# Recognition of a Streptomyces immunity protein by a helical minibinder

Target, immunity protein 10 of a Streptomyces polymorphic toxin system: MSAETFLFRFVGGEFAALDVELFRRVVEPYVVAGDPDLGEVLLRAEDGGTAEVDVRGGGADDPAYLTVTHISRGAALDVVVRLAETLGAVVLPVGCPALLFREEQRRHLPSALRETALVVPPTGAAVGEAIARS

Starting minibinder, 77 residues: MDEILEEAIKLAEEVIRNAGEMTKKDVLDELYRRVHEAAKSMGLEKYTSKTTVEALVYMAIVRFMVRKKDGSFFNLR

Predicted starting complex, target first:
């Protein structure tokens, strides 16, 4: 079963927009299909693994966030995790507590997500393990 | 955001536990409608945009699944 994963940025308990231009720069070396300017890309990592990334929101009134689906194990997850870290996003896999890379991110989460959030190293292996244990 | 997210989590529980033959799309559409209406009735204009309501719906589903250890949403068509 492929899980959906959301990358959200929060400041002071509220949505904050992801930097869509930074997103494009980070993913550019990995894009093999789709259109980064439209926010729909298929990424391929060094080991041939893939991930589908979709930008949601980003209009005048809507903070941008990312959805990531069909993430291959291995290097593709590493790319997704590096992307999340670079964008200052928390990782929210469906069925898993929010995953943080630094403890100070916790205070920025909405209250409902705060107590159960886990701080993990910013690696695909650590995130993959956290998802598996959930 | 806390007030509307807690309400969205309650709504997610109600809709998902009573889904019956609803598809994932049906559940997402129903939750969208309920969360949007809740935000309006609470006077929380900043949470009434389409993308924000959708994000609240997803967060609510994920949090309900974690809080109740209930993955039944993924078993819907």
């Amino acid at each position: 079963m492929s899980a959906e994963t959301f990358l959200f940025r929060f400041v002071g308990g509220e949505f904050a927009a992801l930097d869509v231009e930074l997103f494009r720069r980070v993913v550019e070396p990995y894009v093999v299909a789709g259109d980064p300017d439209l926010g729909e890309v298929l990424l391929r990592a060094e080991d041939g693994g893939t991930a589908e990334v979709d930008v949601r929101g980003g209009g005048a009134d809507d903070p941008a966030y990312l959805t990531v689906t069909h993430i291959s194990r291995g290097a593709a997850l590493d790319v997704v995790v590096r992307l999340a870290e670079t964008l200052g996003a928390v990782v929210l896999p469906v069925g898993c507590p929010a995953l943080l890379f630094r403890e100070e991110q916790r205070r920025h989460l909405p209250s409902a997500l705060r107590e159960t959030a886990l701080v993990v190293p910013p690696t695909g292996a650590a995130v993959g393990e956290a998802i598996a244990r959930s | 955001m806390d007030e509307i997210l807690e309400e969205a989590i309650k709504l997610a529980e109600e809709v998902i536990r009573n889904a019956g033959e609803m598809t994932k799309k049906d559940v997402l559409d129903e939750l969208y409608r309920r969360v949007h209406e809740a935000a309006k009735s609470m006077g929380l204009e900043k949470y009434t945009s389409k993308t924000t309501v959708e994000a609240l719906v997803y967060m609510a589903i994920v949090r309900f699944m974690v809080r109740k250890k209930d993955g039944s949403f993924f078993n819907l068509r």

The site centres on a hydrophobic patch formed by target Phe6, Phe8, Phe10, Phe15, Tyr65, Leu92, Val94 and Leu113, with charged Glu14, Arg56 and Asp62 around it. The binder lays helix 3 across this patch, while its N-terminus meets target Glu14, Phe15 and the stretch from Pro110 to Ala112.

All structures and outcomes here are computed, and none rests on a measurement. Mutations are in the binder, and each mutant is compared with the parent sequence, the best design up to that point.

## Mutant 1: A55N

Per the model, A55N probably impairs recognition of the target. Binder Ala55, in helix 3, fits against target Phe8, Phe15 and Tyr65. With asparagine there, the binder docks differently and the new side chain only grazes target Glu4. A larger, polar group is presumably hard to accommodate among these rings. The mutation is dropped.

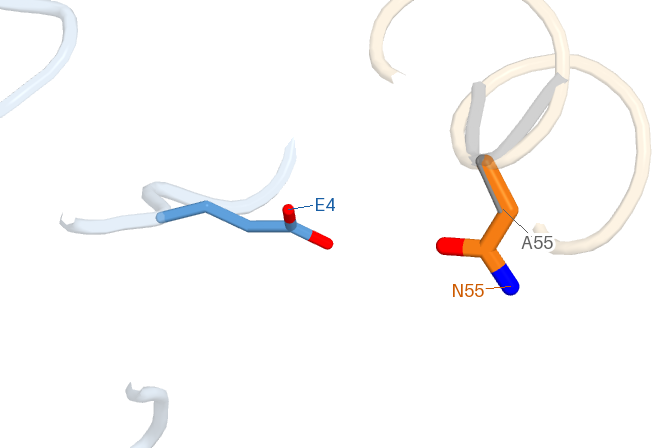
A55N near target Glu4, with the old binder laid onto the new pose; the old side chain is gray, the new one orange and target residues blue. Throughout, dashed lines are the polar contacts of just the one model drawn; the text counts only contacts that most of the models share.

## Mutant 2: I9V

The I9V mutant is predicted to bind less tightly than the parent sequence. Binder Ile9, in helix 1, just reaches target Ala112, whereas valine, one carbon smaller, makes no lasting contact. So marginal a contact does not readily explain the result. Isoleucine stays.

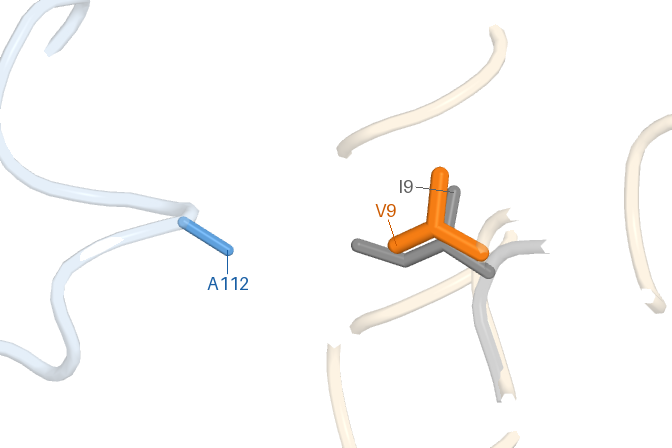
I9V beside target Ala112.

## Mutant 3: A55I+M59W+F74V

In predicted binding, A55I+M59W+F74V is severely impaired. In the parent sequence, binder Ala55 and Met59 share target Phe8 and Phe15, and binder Phe74, in helix 4, rests on target Met1 and Val94. The mutant cannot be placed reliably on the target. Enlarging side chains on successive helical turns may crowd the aromatic patch, although no single mutation can be blamed. None is kept.

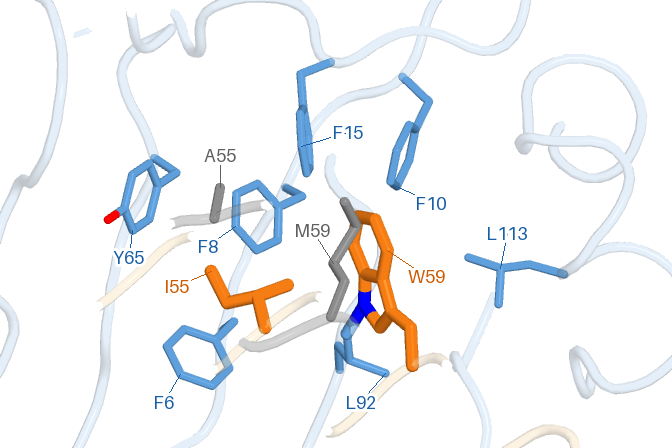
M59W and A55I among target Phe8, Phe10, Phe15 and Tyr65.

## Mutant 4: V62E

The computed effect of V62E on binding is neutral. Binder Val62, in helix 3, lies against target Leu92 and Val94, and glutamate does the same, perhaps through its methylene groups. Binder Val66 loses target Cys96 and Pro97, while binder Met1 gains target Phe10 and binder Arg63 hydrogen-bonds to target Thr116. These changes may cancel. The parent sequence stands.

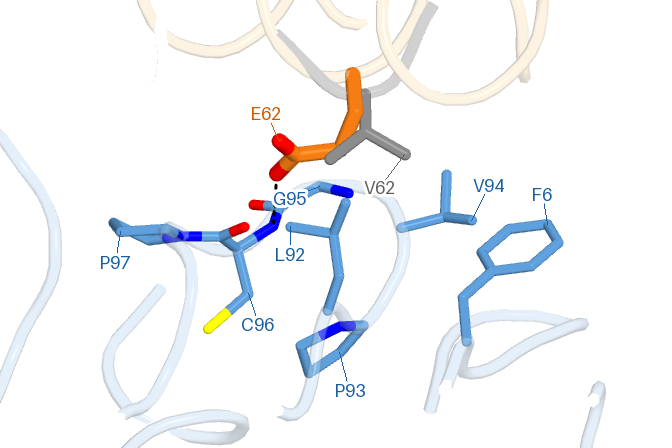
V62E alongside the target segment from Leu92 to Pro97.

## Mutant 5: M59V

Per the model, M59V probably enhances recognition greatly. Binder Met59, in the middle of helix 3, contacts target Phe8, Phe10 and Phe15. Valine gives up Phe10, keeps the other rings and adds target Leu92 and Leu113. Elsewhere, binder Met1, Thr51 and Leu56 gain packing against target Phe10, Arg56 and Phe15, respectively. Binder Thr51 loses its hydrogen bond to target Asp62, and binder Met65 leaves target Val94.

A compact hydrophobic side chain plausibly lets the helix settle more closely into the patch than the long, flexible methionine does. M59V is carried forward.

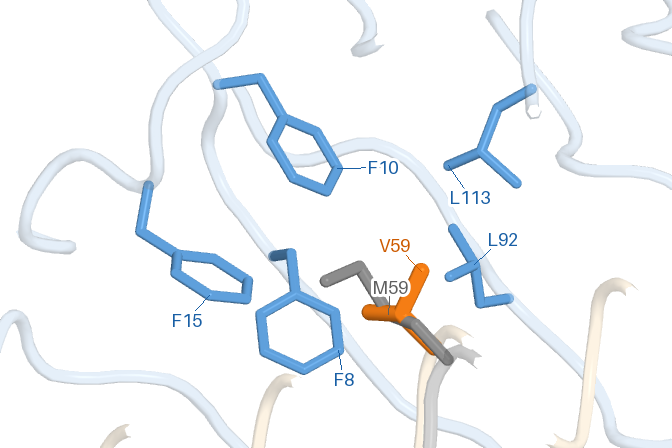
M59V among target Phe8, Phe10, Phe15, Leu92 and Leu113.

## Mutant 6: Y47L+V59N+R63A

Y47L+V59N+R63A is expected to bind far less tightly than the parent sequence. Y47L removes a loop hydroxyl that hydrogen-bonds to target Glu14, V59N puts an amide at the hydrophobic centre, and R63A shortens a helix 3 residue that bonds to the backbone of target Ala112. No dependable bound arrangement emerges. Burying the amide is a plausible cost, but the three effects are not separated. The mutant is set aside.

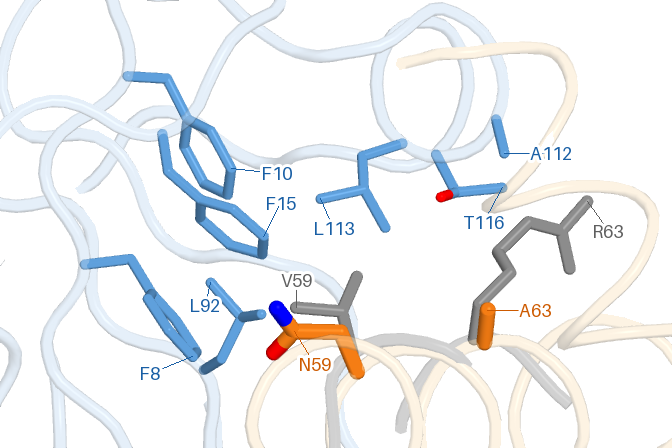
V59N and R63A, with the mutant laid onto the earlier design's pose, near target Phe8, Phe15, Ala112 and Leu113.

## Mutant 7: M1R

Modelled binding of the M1R mutant is strongly impaired. Binder Met1 nestles against target Phe10, Glu14, Phe15 and Pro110, and its backbone hydrogen-bonds to Glu14. Arginine finds no stable partner, and the binder shifts. Binder Tyr47 loses its hydrogen bond to target Glu14, and binder Thr52 parts from target Phe15 and Asp62. This largely nonpolar niche seems to suit a thioether better than a charged guanidinium, despite the nearby glutamate. Methionine stays.

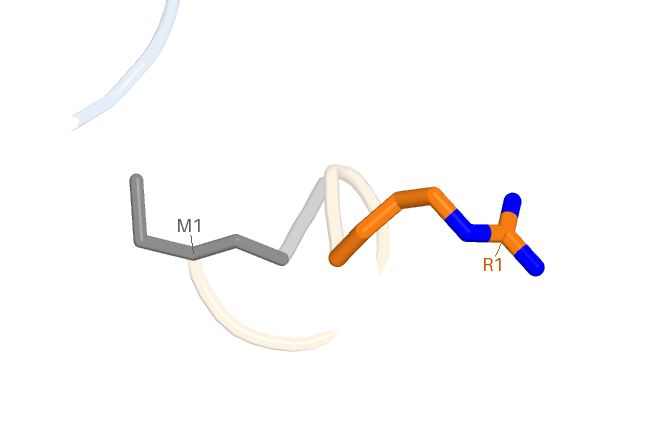
M1R with the old binder laid onto the new pose and no target residue near enough to draw.

## Mutant 8: I9W

The predicted effect of I9W on binding is negative. Tryptophan loses isoleucine's faint contact with target Ala112 and establishes none of its own. Binder Asp2 and Arg63 stop packing against target Ser111 and Leu113, respectively, and the salt bridge from binder Glu54 to target Arg56 breaks. The bulky ring may disturb the seating of the helices indirectly. The mutation is dropped.

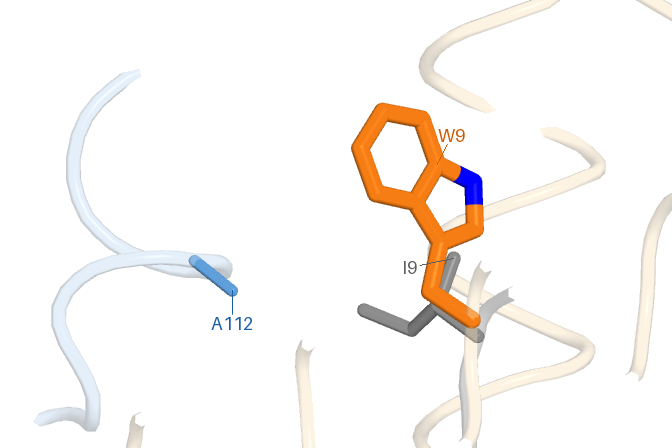
I9W beside target Ala112.

## Mutant 9: K24N

Per the model, K24N probably leaves recognition intact. Binder Lys24, in helix 2, only brushes target Glu4, and asparagine has no persistent contact, so the opposite charges apparently contribute little. Binder Val62 gains a backbone-to-backbone hydrogen bond with target Gly95, while binder Arg63 loses target Leu113 and binder Val66 loses target Cys96 and Pro97. The parent sequence is retained.

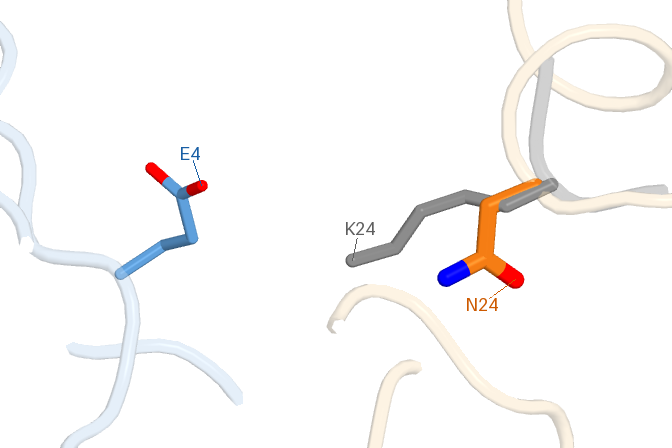
K24N near target Glu4.

## Mutant 10: D2L+Y58Q+V59I

D2L+Y58Q+V59I is predicted to bind much more weakly than the parent sequence. Binder Asp2, in helix 1, hydrogen-bonds to the side chain and backbone of target Ser111, which a leucine side chain cannot do. Y58Q removes a helix 3 ring from target Phe6 and Tyr65, and V59I adds bulk at the centre. The model finds no convincing complex, so it remains open whether lost bonds, lost packing or crowding matters most. None is kept.

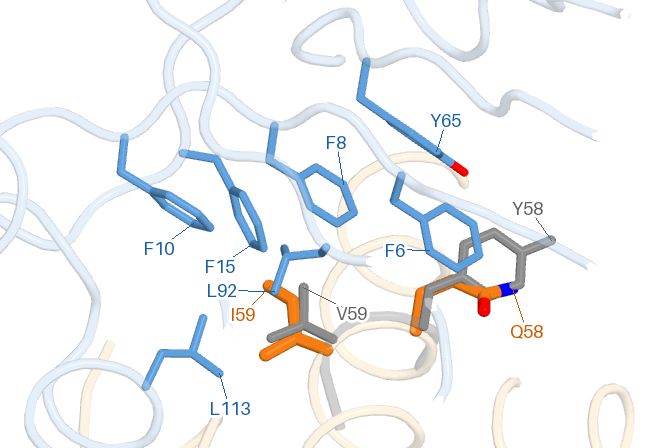
V59I and Y58Q among target Phe6, Phe8, Phe15, Tyr65 and Leu92.

## Mutant 11: I9V

With M59V now present, I9V leaves predicted binding essentially unchanged. The light touch on target Ala112 again disappears, but this time binder Val66 gains packing against target Thr116. The contrast with mutant 2 suggests that the cost of a peripheral mutation depends on the rest of the interface. Isoleucine is retained.

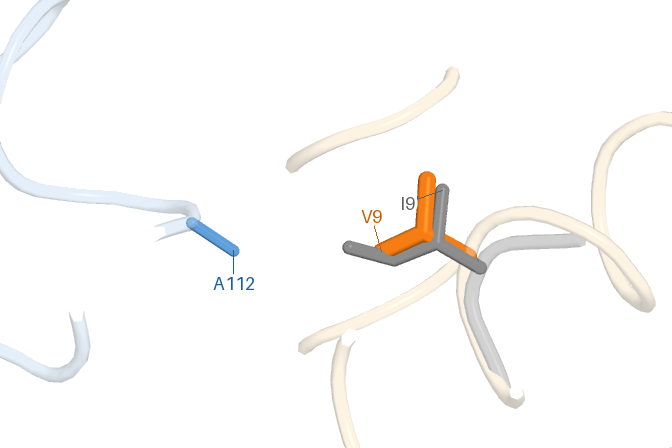
I9V next to target Ala112.

## Mutant 12: R63A

The computed effect of R63A on binding is strongly positive. Binder Arg63 lies against target Ala112 and Leu113 and hydrogen-bonds to the Ala112 backbone, whereas alanine scarcely reaches either. Binder Thr51 recovers its hydrogen bond to target Asp62 and binder Met65 settles on target Val94 and Gly95, although binder Val62 loses target Phe6.

Confining a long, charged side chain against nonpolar residues may cost more than its hydrogen bond repays. The result also suggests that the trouble in mutant 6 lies with the other mutations or with their combination. R63A is carried forward.

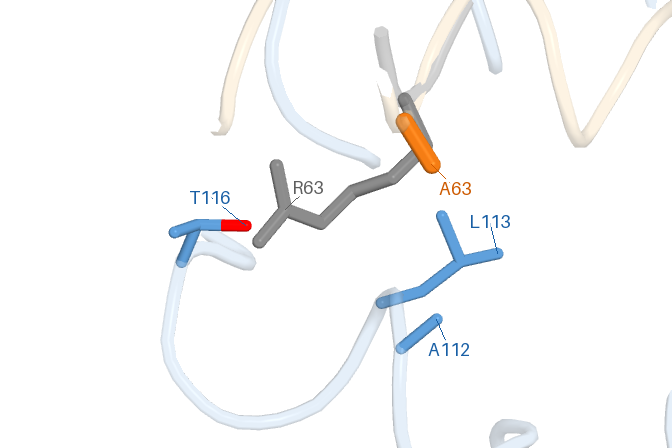
R63A facing target Ala112, Leu113 and Thr116.

## Mutant 13: A55P+V62N+M65L

Per the model, A55P+V62N+M65L probably impairs recognition. Binder Pro55 keeps alanine's aromatic neighbours, and binder Asn62 keeps valine's packing while adding hydrogen bonds to the backbone of target Pro93, Gly95 and Cys96. Binder Leu65 holds target Gly95 but loses Val94. Binder Tyr47 and Ser49 also lose their hydrogen bonds to target Glu14 and Asp62, respectively. Proline might distort helix 3 and the preceding loop, though it is not tested alone. The parent sequence stands.

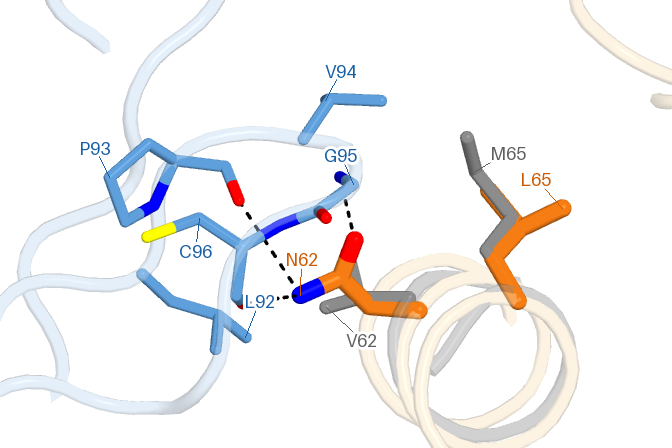
V62N and M65L along the target segment from Leu92 to Cys96.

## Mutant 14: K24S+V66M+F74S

K24S+V66M+F74S is expected to bind less tightly than the parent sequence. Binder Val66, late in helix 3, contacts target Cys96, Pro97 and Thr116, and methinine loses Thr116. F74S removes packing against target Ser2, while binder Ser24 merely skims target Met1. Binder Lys69 gains a hydrogen bond to the backbone of target Gly95 as binder Met65 leaves that residue. Reduced packing at this end of the site may explain the combined result. None is kept.

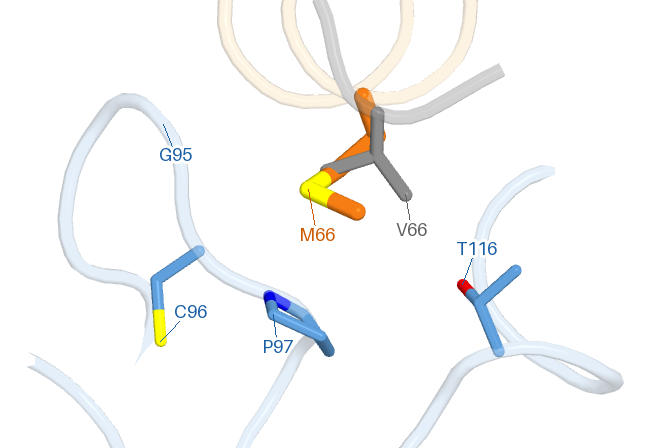
V66M beside target Gly95, Cys96, Pro97 and Thr116.

## Mutant 15: K24R+L28Q+T51S

In modelled binding, K24R+L28Q+T51S is about unchanged. Binder Arg24 and Gln28, in helix 2, make only glancing contact with target Met1 and Glu4, respectively. Binder Ser51 gives up threonine's packing against target Arg56, Gly57, Asp62 and Tyr65, but keeps the hydrogen bond to Asp62 and bonds to Tyr65 through its own backbone. Binder Tyr58 gains packing on target Phe8 and hydrogen bonds to the backbone of target Glu4 and Leu92. The preserved hydroxyl and these gains may offset the loss. The parent sequence is retained.

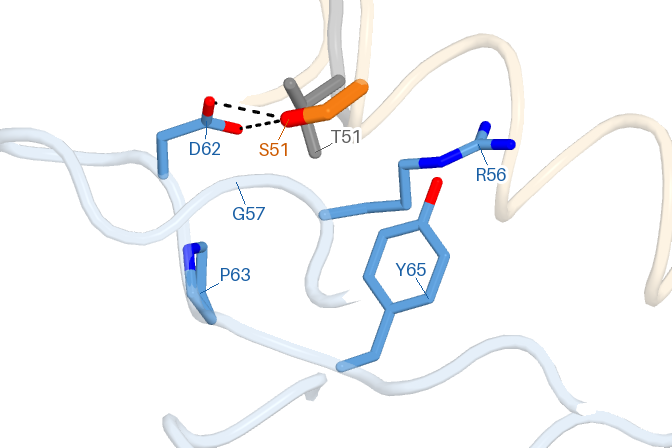
T51S among target Arg56, Gly57, Asp62 and Tyr65.

## Mutant 16: Y58N+F73Y+F74L

The predicted effect of Y58N+F73Y+F74L on binding is positive. Binder Asn58 preserves tyrosine's contact with target Phe6 and adds a hydrogen bond to target Tyr65. In helix 4, binder Tyr73 rests on target Val94, where phenylalanine had no lasting contact, and F74L trades packing on target Ser2 for a light touch on Ala3 and Val94. Binder Thr51 loses its hydrogen bond to target Asp62 and its packing on target Tyr65. The gains plausibly outweigh these losses, but the credit cannot be divided. All three mutations are carried forward.

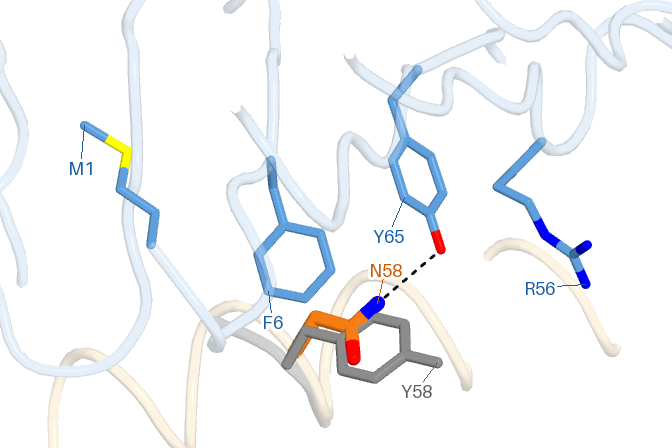
Y58N near target Phe6, Arg56 and Tyr65.

## The final design

The best design is mutant 16, which differs from the start by Y58N+M59V+R63A+F73Y+F74L. It is predicted to bind far better than the start, and its interface is modelled with confidence.

Final sequence: MDEILEEAIKLAEEVIRNAGEMTKKDVLDELYRRVHEAAKSMGLEKYTSKTTVEALVNVAIVAFMVRKKDGSYLNLR

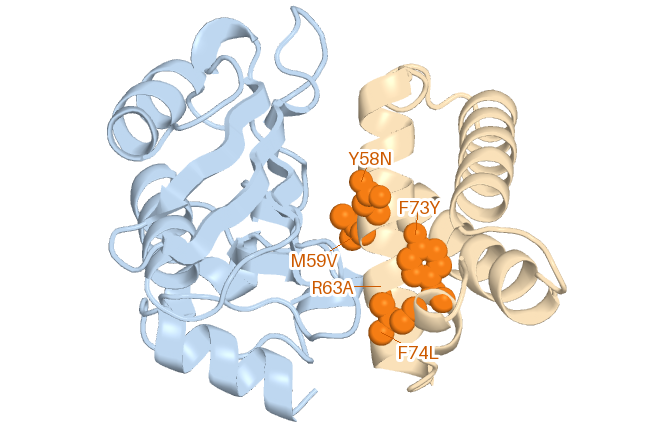
The whole final complex, with the target pale blue, the binder pale orange and the side chains that differ from the start as orange spheres.

## What the target wants from a binder

The predictions favor a helix that presents small, nonpolar side chains to the hydrophobic patch. Binder Ala55 fits against target Phe8, Phe15 and Tyr65, binder Val59 spans target Phe8, Phe15, Leu92 and Leu113, and binder Ala63 leaves room beside target Ala112. At the N-terminus, they favor methionine against target Phe10, Phe15 and Pro110. Single mutations support each of these choices.

Around this centre, the favored design pairs binder Asp2 with target Ser111, binder Lys46 and Tyr47 with target Glu14, binder Ser49 and Thr52 with target Asp62, and binder Glu54 with target Arg56. Binder Val62, Met65, Val66 and Tyr73 cover the target stretch from Leu92 to Pro97. Binder Asn58 and Tyr73 are supported only as part of a combination, while binder positions 24 and 62 tolerate some change.

The predictions disfavor asparagine at binder position 55, arginine at 1 or 63, methionine at 59 and tryptophan at 9, as well as the combinations that make position 59 bulkier or polar. Close fit at the centre appears to matter more than added hydrogen bonds.